# Fitting an antibody Fv to a charged face of an HPF/RaiA protein

This site sets opposite charges side by side. Arginines and glutamates project from neighboring strands, among a few hydrophobic side chains and beside a loop with exposed backbone. A binder that covers this surface strips water from charged groups and has to make up the cost.

The target is an HPF/RaiA family ribosome-associated protein from Ottowia beijingensis, possibly a single domain of it. All structures and binding outcomes here are computed, not measured.

Target sequence: MQVFIQTDLHIALTEKQRERFEQDLAKAVGHFDARLTRIEAHLSDVNSARGGDNDKRCLLEARPSGRQPLAVDHQAPTLELAIAGASSKLVSAMESTFGRLASARGADGGLPPVD

Starting Fv: VH: EVQLVQSGAEVKKPGASVKVSCKASGYTFTKYFIYWVRQAPGQGLEWIGEIDPDIGDTNFNEKFKSRATLTVDTSTSTAYLELSSLRSEDTAVYYCARYFGNYYWGQGTLVTVSS VL: DIQMTQSPSSLSASVGDRVTITCKASQNVQFFLAWFQQKPGKAPKGLIRSATLLESGVPSRFSGSGSGTDFTLTISSLQPEDFATYYCQQYSSYNHTFGQGTKVEIK

Computed backbone of the complex, before any changes:
Amino acid sequence: MQVFIQTDLHIALTEKQRERFEQDLAKAVGHFDARLTRIEAHLSDVNSARGGDNDKRCLLEARPSGRQPLAVDHQAPTLELAIAGASSKLVSAMESTFGRLASARGADGGLPPVD
Amino acid sequence: EVQLVQSGAEVKKPGASVKVSCKASGYTFTKYFIYWVRQAPGQGLEWIGEIDPDIGDTNFNEKFKSRATLTVDTSTSTAYLELSSLRSEDTAVYYCARYFGNYYWGQGTLVTVSS
Amino acid sequence: DIQMTQSPSSLSASVGDRVTITCKASQNVQFFLAWFQQKPGKAPKGLIRSATLLESGVPSRFSGSGSGTDFTLTISSLQPEDFATYYCQQYSSYNHTFGQGTKVEIK
Repeated sequence: MQVFIQTDLHIALTEKQRERFEQDLAKAVGHFDARLTRIEAHLSDVNSARGGDNDKRCLLEARPSGRQPLAVDHQAPTLELAIAGASSKLVSAMESTFGRLASARGADGGLPPVD
Repeated sequence: EVQLVQSGAEVKKPGASVKVSCKASGYTFTKYFIYWVRQAPGQGLEWIGEIDPDIGDTNFNEKFKSRATLTVDTSTSTAYLELSSLRSEDTAVYYCARYFGNYYWGQGTLVTVSS
Repeated sequence: DIQMTQSPSSLSASVGDRVTITCKASQNVQFFLAWFQQKPGKAPKGLIRSATLLESGVPSRFSGSGSGTDFTLTISSLQPEDFATYYCQQYSSYNHTFGQGTKVEIK
């Protein structure tokens, strides 16, 4: 599984922050590693001029093997919390998508075939 | 600096095959998809298909699936499009592009199919 | 396949004008929409991903909006280098599809 992080104009990441966030994303969805090819996180600063609560946003796009992509987002006071919240939503979406189909295919948990 | 450098122009007869190369540099080749697009003279863009260089999986526009082959050579960081059973309507500029993250495009390869 | 329809097919504008190009998808593509710029004889150049995310090195006068089926590319103040053809592309399905293009010409 490959992980990508993109930012808007208002967010600057150090190389160490980028690597840490990539590792956090990979760990959060790790039990789907055989079922995901790519994850892309889009980090943005919403309401930055006003300094309001929940001004960081993480949009996750995921490319499951043999399935159409999924997207979730989360807003939070920090990038770390936005990433964690979006990761949790993606796990829930993946469980809904693959849990029903995995039950139909048996215990080994193989992905459904491409349509 | 990310670069995609394509092979030179080709002139082919109907019924022949063509193989266009796309050499990537400036990034980790297996981290990003390579996709292929063509543009007939005076026409818009038409997506041909994509390849994941990490695992070799491909997806195609159904129009091309029976005639197109996408391959990679990870040792040279090069992607290939082969199109068989060429017709005059296959005359186009063929582009490779990197997908995920920022898009980067090759310079294009003109393939002319004429009697 | 998901059909992408751009409007207008062409437009004439002056330097400094605000330009708006729309793209409609035949099915819900969520945020999976990109915009490209192409000048004659050149490869396309990426402008926007995920409907609204400006690609690195693209001037801030370019912006994207929309989700689902209706999308807009806006150039807030047209510059001489912006006269080109613009394409939208959906990547929600395996078969990625482009709009037919919008040519932006000097008035």

Binder residues are marked HC (heavy chain) or LC (light chain), and unmarked residues belong to the target. Numbering runs sequentially along each chain and follows no antibody scheme. Each round mutates the working design, the best so far, and is compared with it.

## Round 1: HC D52->Y

With HC D52->Y, predicted binding comes out weaker than for the working design. The aspartate, in CDR-H2, forms a salt bridge with target R38. Tyrosine is neutral and much larger, and the variant has no reliable pose. Lost charge pairing is a likely cause, although bulk may contribute. HC D52 stays.

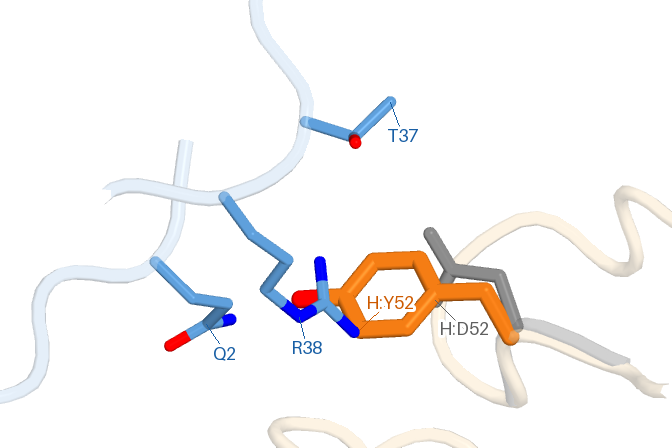
HC D52->Y, laid onto the earlier pose near target Q2, T37 and R38, with the old side chain gray, the new one orange and target residues blue. The close-ups each come from a single predicted structure, whose polar contacts are dashed; the text goes by what most predictions agree on, which may be fewer bonds.

## Round 2: LC S50->Y

The predicted affinity with LC S50->Y trails that of the working design. This CDR-L2 serine hydrogen-bonds to target H42 and E61, whereas the tyrosine variant cannot be placed with confidence. Tyrosine keeps a hydroxyl but holds it much farther out, on a ring that probably crowds the strand face. The serine is kept.

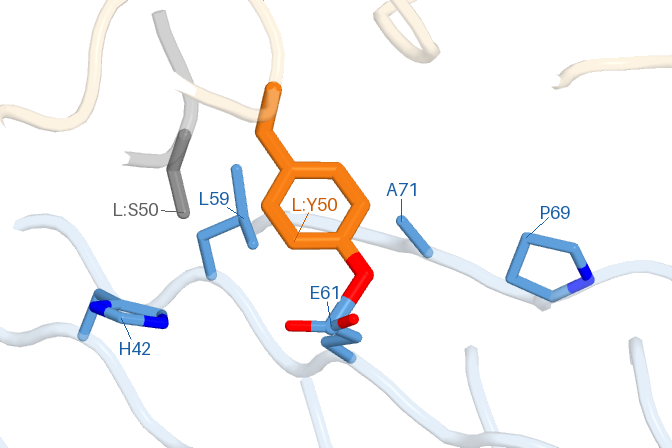
LC S50->Y beside target H42, L59, E61, P69 and A71.

## Round 3: HC D52->E + LC Y94->E

Given HC D52->E + LC Y94->E, the Fv is predicted to bind the target worse. Beforehand, HC D52 pairs with R38, while LC Y94 in CDR-L3 rests against R67 and hydrogen-bonds to the backbone of G66 and R67. No dependable pose emerges afterward. The longer acid may misalign the salt bridge, or the loop may need the aromatic ring. The effects cannot be separated, and both mutations are dropped.

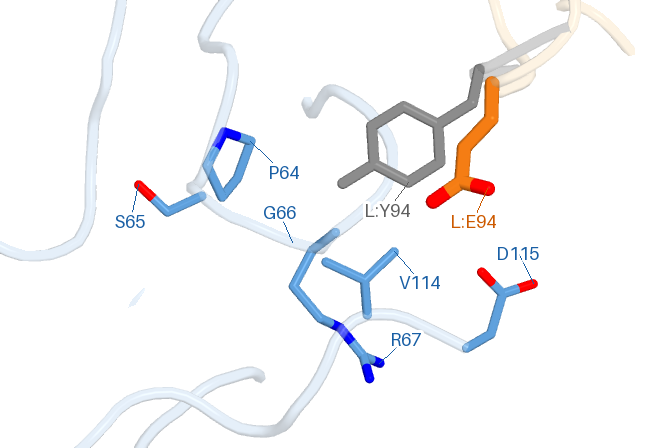
LC Y94->E, laid onto the earlier pose near target P64, S65, G66 and R67.

## Round 4: LC F32->L

If LC F32->L goes ahead, the working design is expected to be outperformed. The CDR-L1 phenylalanine lies against target E61, P69, L70 and A71. Leucine keeps only E61 and A71, and LC Y94 gains packing against Q68. A smaller hydrophobic side chain may let the light chain settle more comfortably against the loop. LC L32 enters the working design.

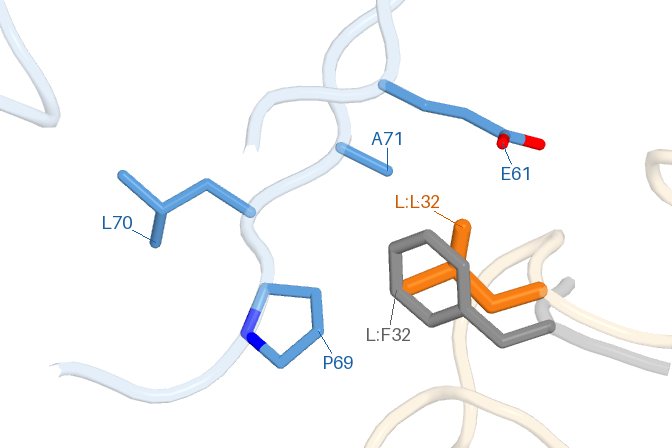
LC F32->L beside target E61, P69, L70 and A71.

## Round 5: LC F31->K

LC F31->K is probably indistinguishable from the working design in predicted binding. In the current pose, this CDR-L1 phenylalanine contacts target R57, L59 and D73. Lysine gives up that packing and puts a positive charge near R57. Elsewhere, HC D57 gains a hydrogen bond to S65 and LC S50 loses its bond to E61. These changes may roughly cancel, and the working design is unchanged.

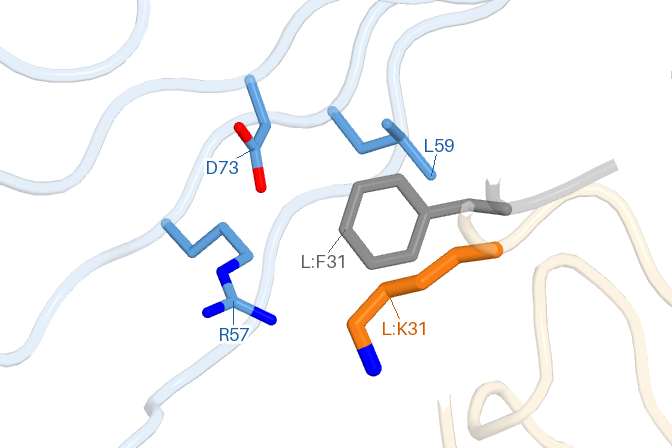
LC F31->K beside target R57, L59 and D73.

## Round 6: HC D52->N + HC G101->S

With HC D52->N + HC G101->S, computed binding comes out far weaker than for the working design. Asparagine resembles aspartate in shape but has no charge to pair with R38. HC G101, in CDR-H3, hydrogen-bonds to E40 through its backbone, and adding a side chain could disturb that close approach. The variant has no credible pose, and either mutation could be responsible. Neither is kept.

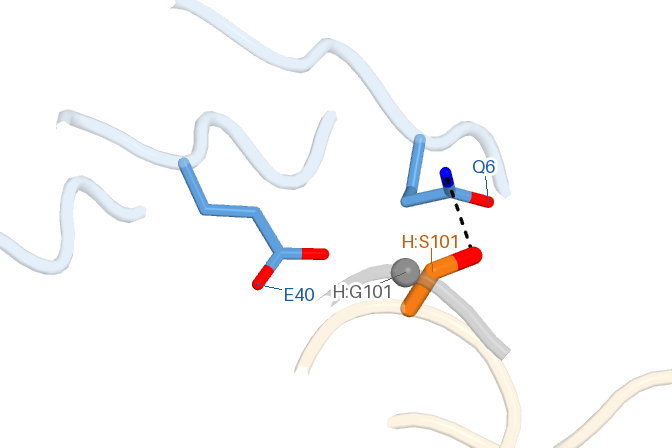
HC G101->S beside target Q6 and E40.

## Round 7: LC Y91->K

The modelled affinity with LC Y91->K about equals that of the working design. The CDR-L3 tyrosine both hydrogen-bonds to and leans on target E61. Lysine could in principle pair with that glutamate, but it only grazes P69. HC Y99 picks up a hydrogen bond to E61 while LC S50 loses its own, which suggests that the glutamate can trade partners at little cost. LC Y91 remains.

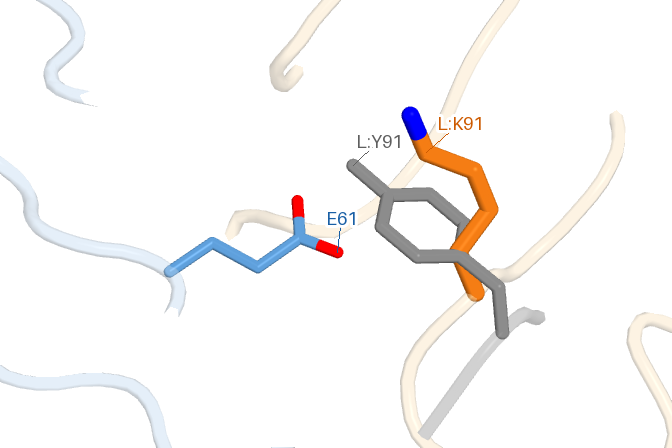
LC Y91->K beside target E61.

## Round 8: HC D57->E + LC F31->K

Given HC D57->E + LC F31->K, the Fv is predicted to bind the target better. HC D57, in CDR-H2, has no consistent contact. Glutamate, longer by a methylene, reaches the target loop, where it packs against S65 and hydrogen-bonds to both S65 and the G66 backbone. LC K31 replaces the ring's contacts with R57, L59 and D73 by lying along R57, despite their like charges.

Because the lysine alone makes little difference in round 5, the glutamate is the likelier source of the gain, though the two may cooperate. Both are carried forward.

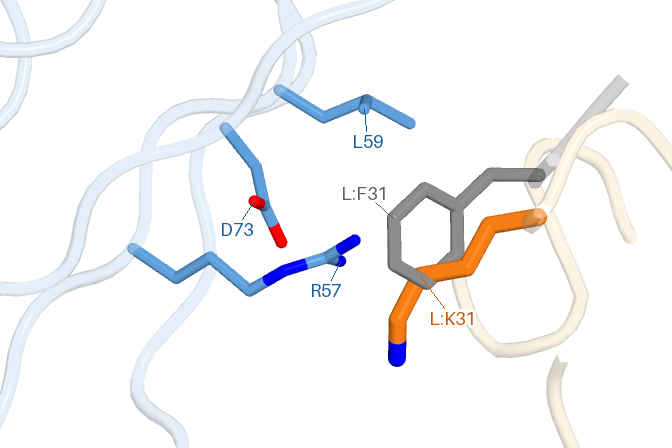
LC F31->K beside target R57, L59 and D73.

## Round 9: LC L53->I

If LC L53->I goes ahead, the working design is expected to be roughly matched. The CDR-L2 leucine sits against target H42. Isoleucine keeps that contact and also touches D8, but a hydrocarbon has little to offer a carboxylate. Either branched side chain seems adequate to cover the histidine, and the leucine stays.

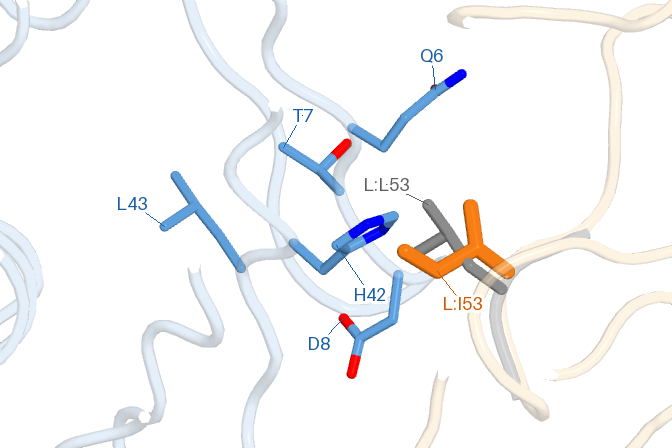
LC L53->I, with the old binder laid onto the new pose near target Q6, D8 and H42.

## Round 10: LC L32->F

LC L32->F is probably far looser than the working design, according to the prediction. Leucine now rests on target A71, and restoring the ring leaves no trustworthy pose. The direction agrees with round 4, but the contacts do not explain the size, since the starting Fv accommodates phenylalanine. The mutations from round 8 may leave less room for it. LC L32 is retained.

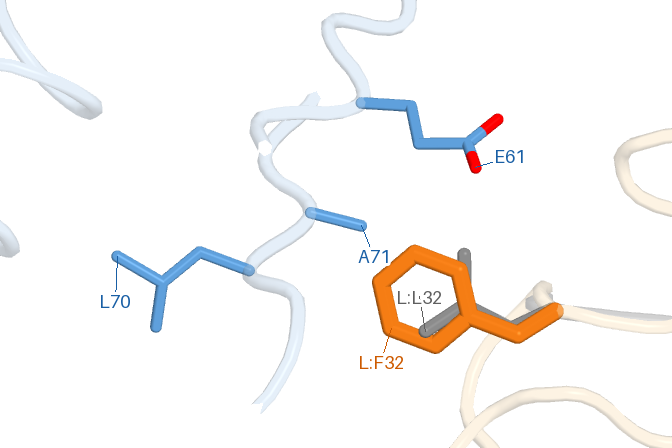
LC L32->F, laid onto the earlier pose near target E61, L70 and A71.

## Round 11: HC E50->N

With HC E50->N, predicted binding comes out far weaker than for the working design. This CDR-H2 glutamate forms a salt bridge with target R63. Asparagine is both shorter and neutral, and the variant finds no convincing pose. Covering the arginine probably requires a well-placed countercharge, so HC E50 stays.

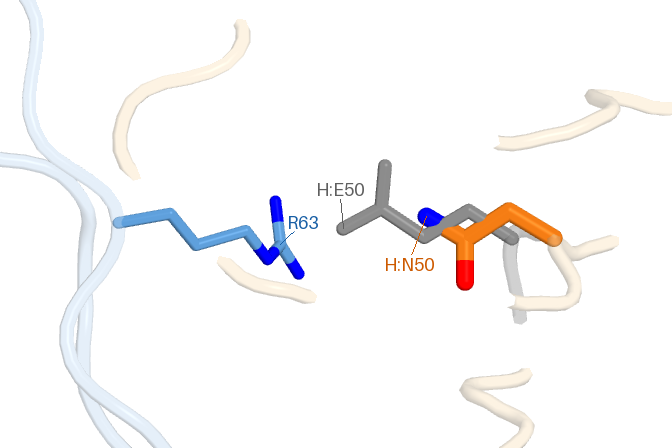
HC E50->N beside target R63.

## Round 12: HC Y32->I + LC Q30->N

The computed affinity with HC Y32->I + LC Q30->N trails that of the working design by a wide margin. HC Y32, in CDR-H1, packs against target F4, while LC Q30, in CDR-L1, only brushes A71. The variant's placement is uncertain. Losing the ring against F4 is a plausible cause, but neither mutation is tested alone. Both are discarded.

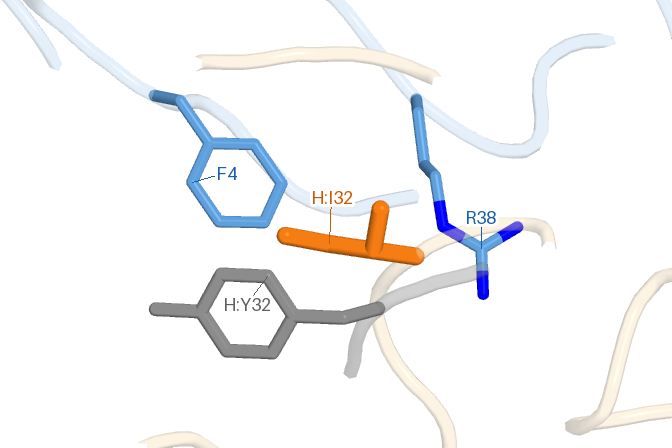
HC Y32->I beside target F4 and R38.

## Round 13: HC E50->D + LC Y94->F

Given HC E50->D + LC Y94->F, the Fv is predicted to bind the target much worse. Aspartate preserves the salt bridge to R63, but HC F100 loses its packing on that arginine. LC F94 lies against G66, R67 and Q68 without the hydrogen bonds that tyrosine makes to this loop. The shorter acid may displace R63, the missing hydroxyl may loosen the loop contact, or both. Keeping the charge and the ring is evidently not enough, and neither mutation is adopted.

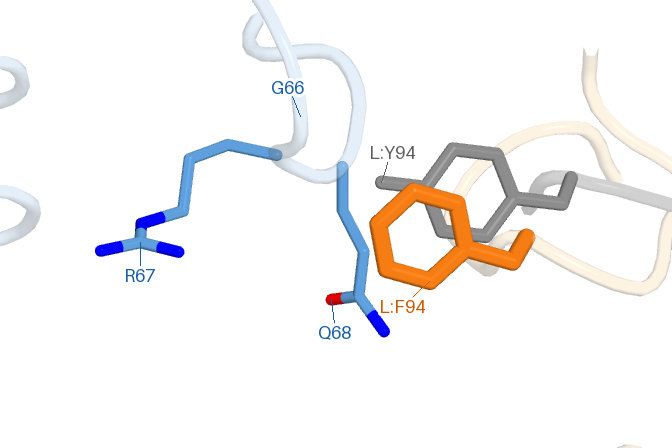
LC Y94->F beside target G66, R67 and Q68.

## Round 14: LC H96->F

If LC H96->F goes ahead, the working design is expected to be surpassed. The CDR-L3 histidine makes no lasting contact, whereas phenylalanine packs against target R63 and P69. HC Y35 gains a hydrogen bond to R63, and HC Y99 gains packing on E61 and R63. In exchange, LC Y94 loses its packing on R67 and its bonds to the G66 and R67 backbone.

A nonpolar ring suits proline and the aliphatic stem of arginine, and the closer enclosure of R63 appears to outweigh the lost loop contacts. LC F96 joins the working design.

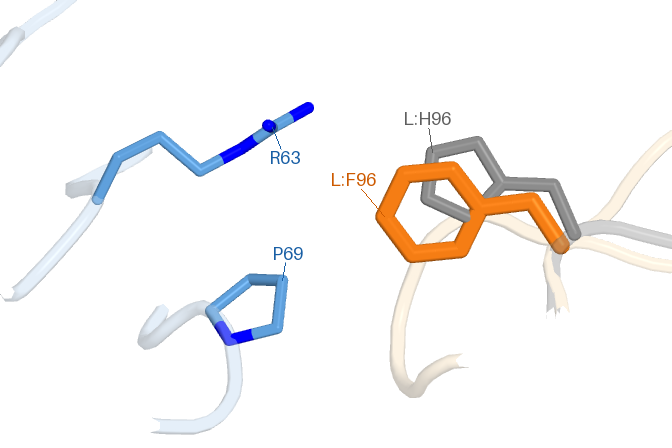
LC H96->F beside target R63 and P69.

## Round 15: HC D52->Q + LC Y94->N

HC D52->Q + LC Y94->N is probably far looser than the working design in the model. Glutamine removes the charge facing R38. LC Y94 now packs against Q68 and P69, with a backbone hydrogen bond to Q68, and asparagine offers much less surface. No reliable pose remains to show which loss matters more. Both mutations are set aside.

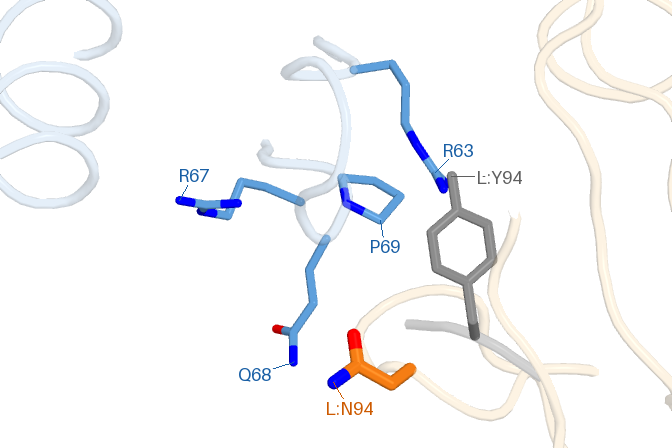
LC Y94->N beside target R63, R67, Q68 and P69.

## The final design

The best design overall comes from round 14 and carries HC D57->E + LC F31->K + LC F32->L + LC H96->F. Its modelled interface is confident, and it is predicted to bind far better than the starting Fv.

Final Fv: VH: EVQLVQSGAEVKKPGASVKVSCKASGYTFTKYFIYWVRQAPGQGLEWIGEIDPDIGETNFNEKFKSRATLTVDTSTSTAYLELSSLRSEDTAVYYCARYFGNYYWGQGTLVTVSS VL: DIQMTQSPSSLSASVGDRVTITCKASQNVQKLLAWFQQKPGKAPKGLIRSATLLESGVPSRFSGSGSGTDFTLTISSLQPEDFATYYCQQYSSYNFTFGQGTKVEIK

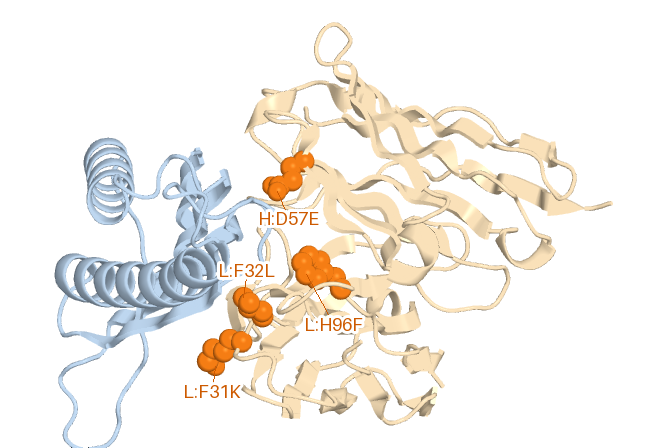
The final complex, with the target pale blue, the binder pale orange and side chains that differ from the start as orange spheres.

## What this target wants from a binder

The predictions favor well-placed acids opposite the central arginines: glutamate at HC 50 for R63 and aspartate at HC 52 for R38. Every variant that changes either fares worse, even with the charge preserved, although most also carry a second mutation. They also favor aromatic walls around R63, built from HC F33, HC Y35, HC Y99, HC F100 and LC F96.

At the S65 to P69 loop, the preferred designs have the reach of glutamate at HC 57 and a tyrosine at LC 94. They also keep HC Y32 against F4 and HC G101 against E40, though changes at these four positions are only tested in pairs. LC R49 supplies an untested salt bridge to E40.

Along the strands, the predictions favor a small polar residue at LC 50 and leucine at LC 32, so aromatic bulk is best avoided at both. LC 31, LC 53 and LC 91 tolerate the substitutions tried, with no clear predicted benefit from any of them alone.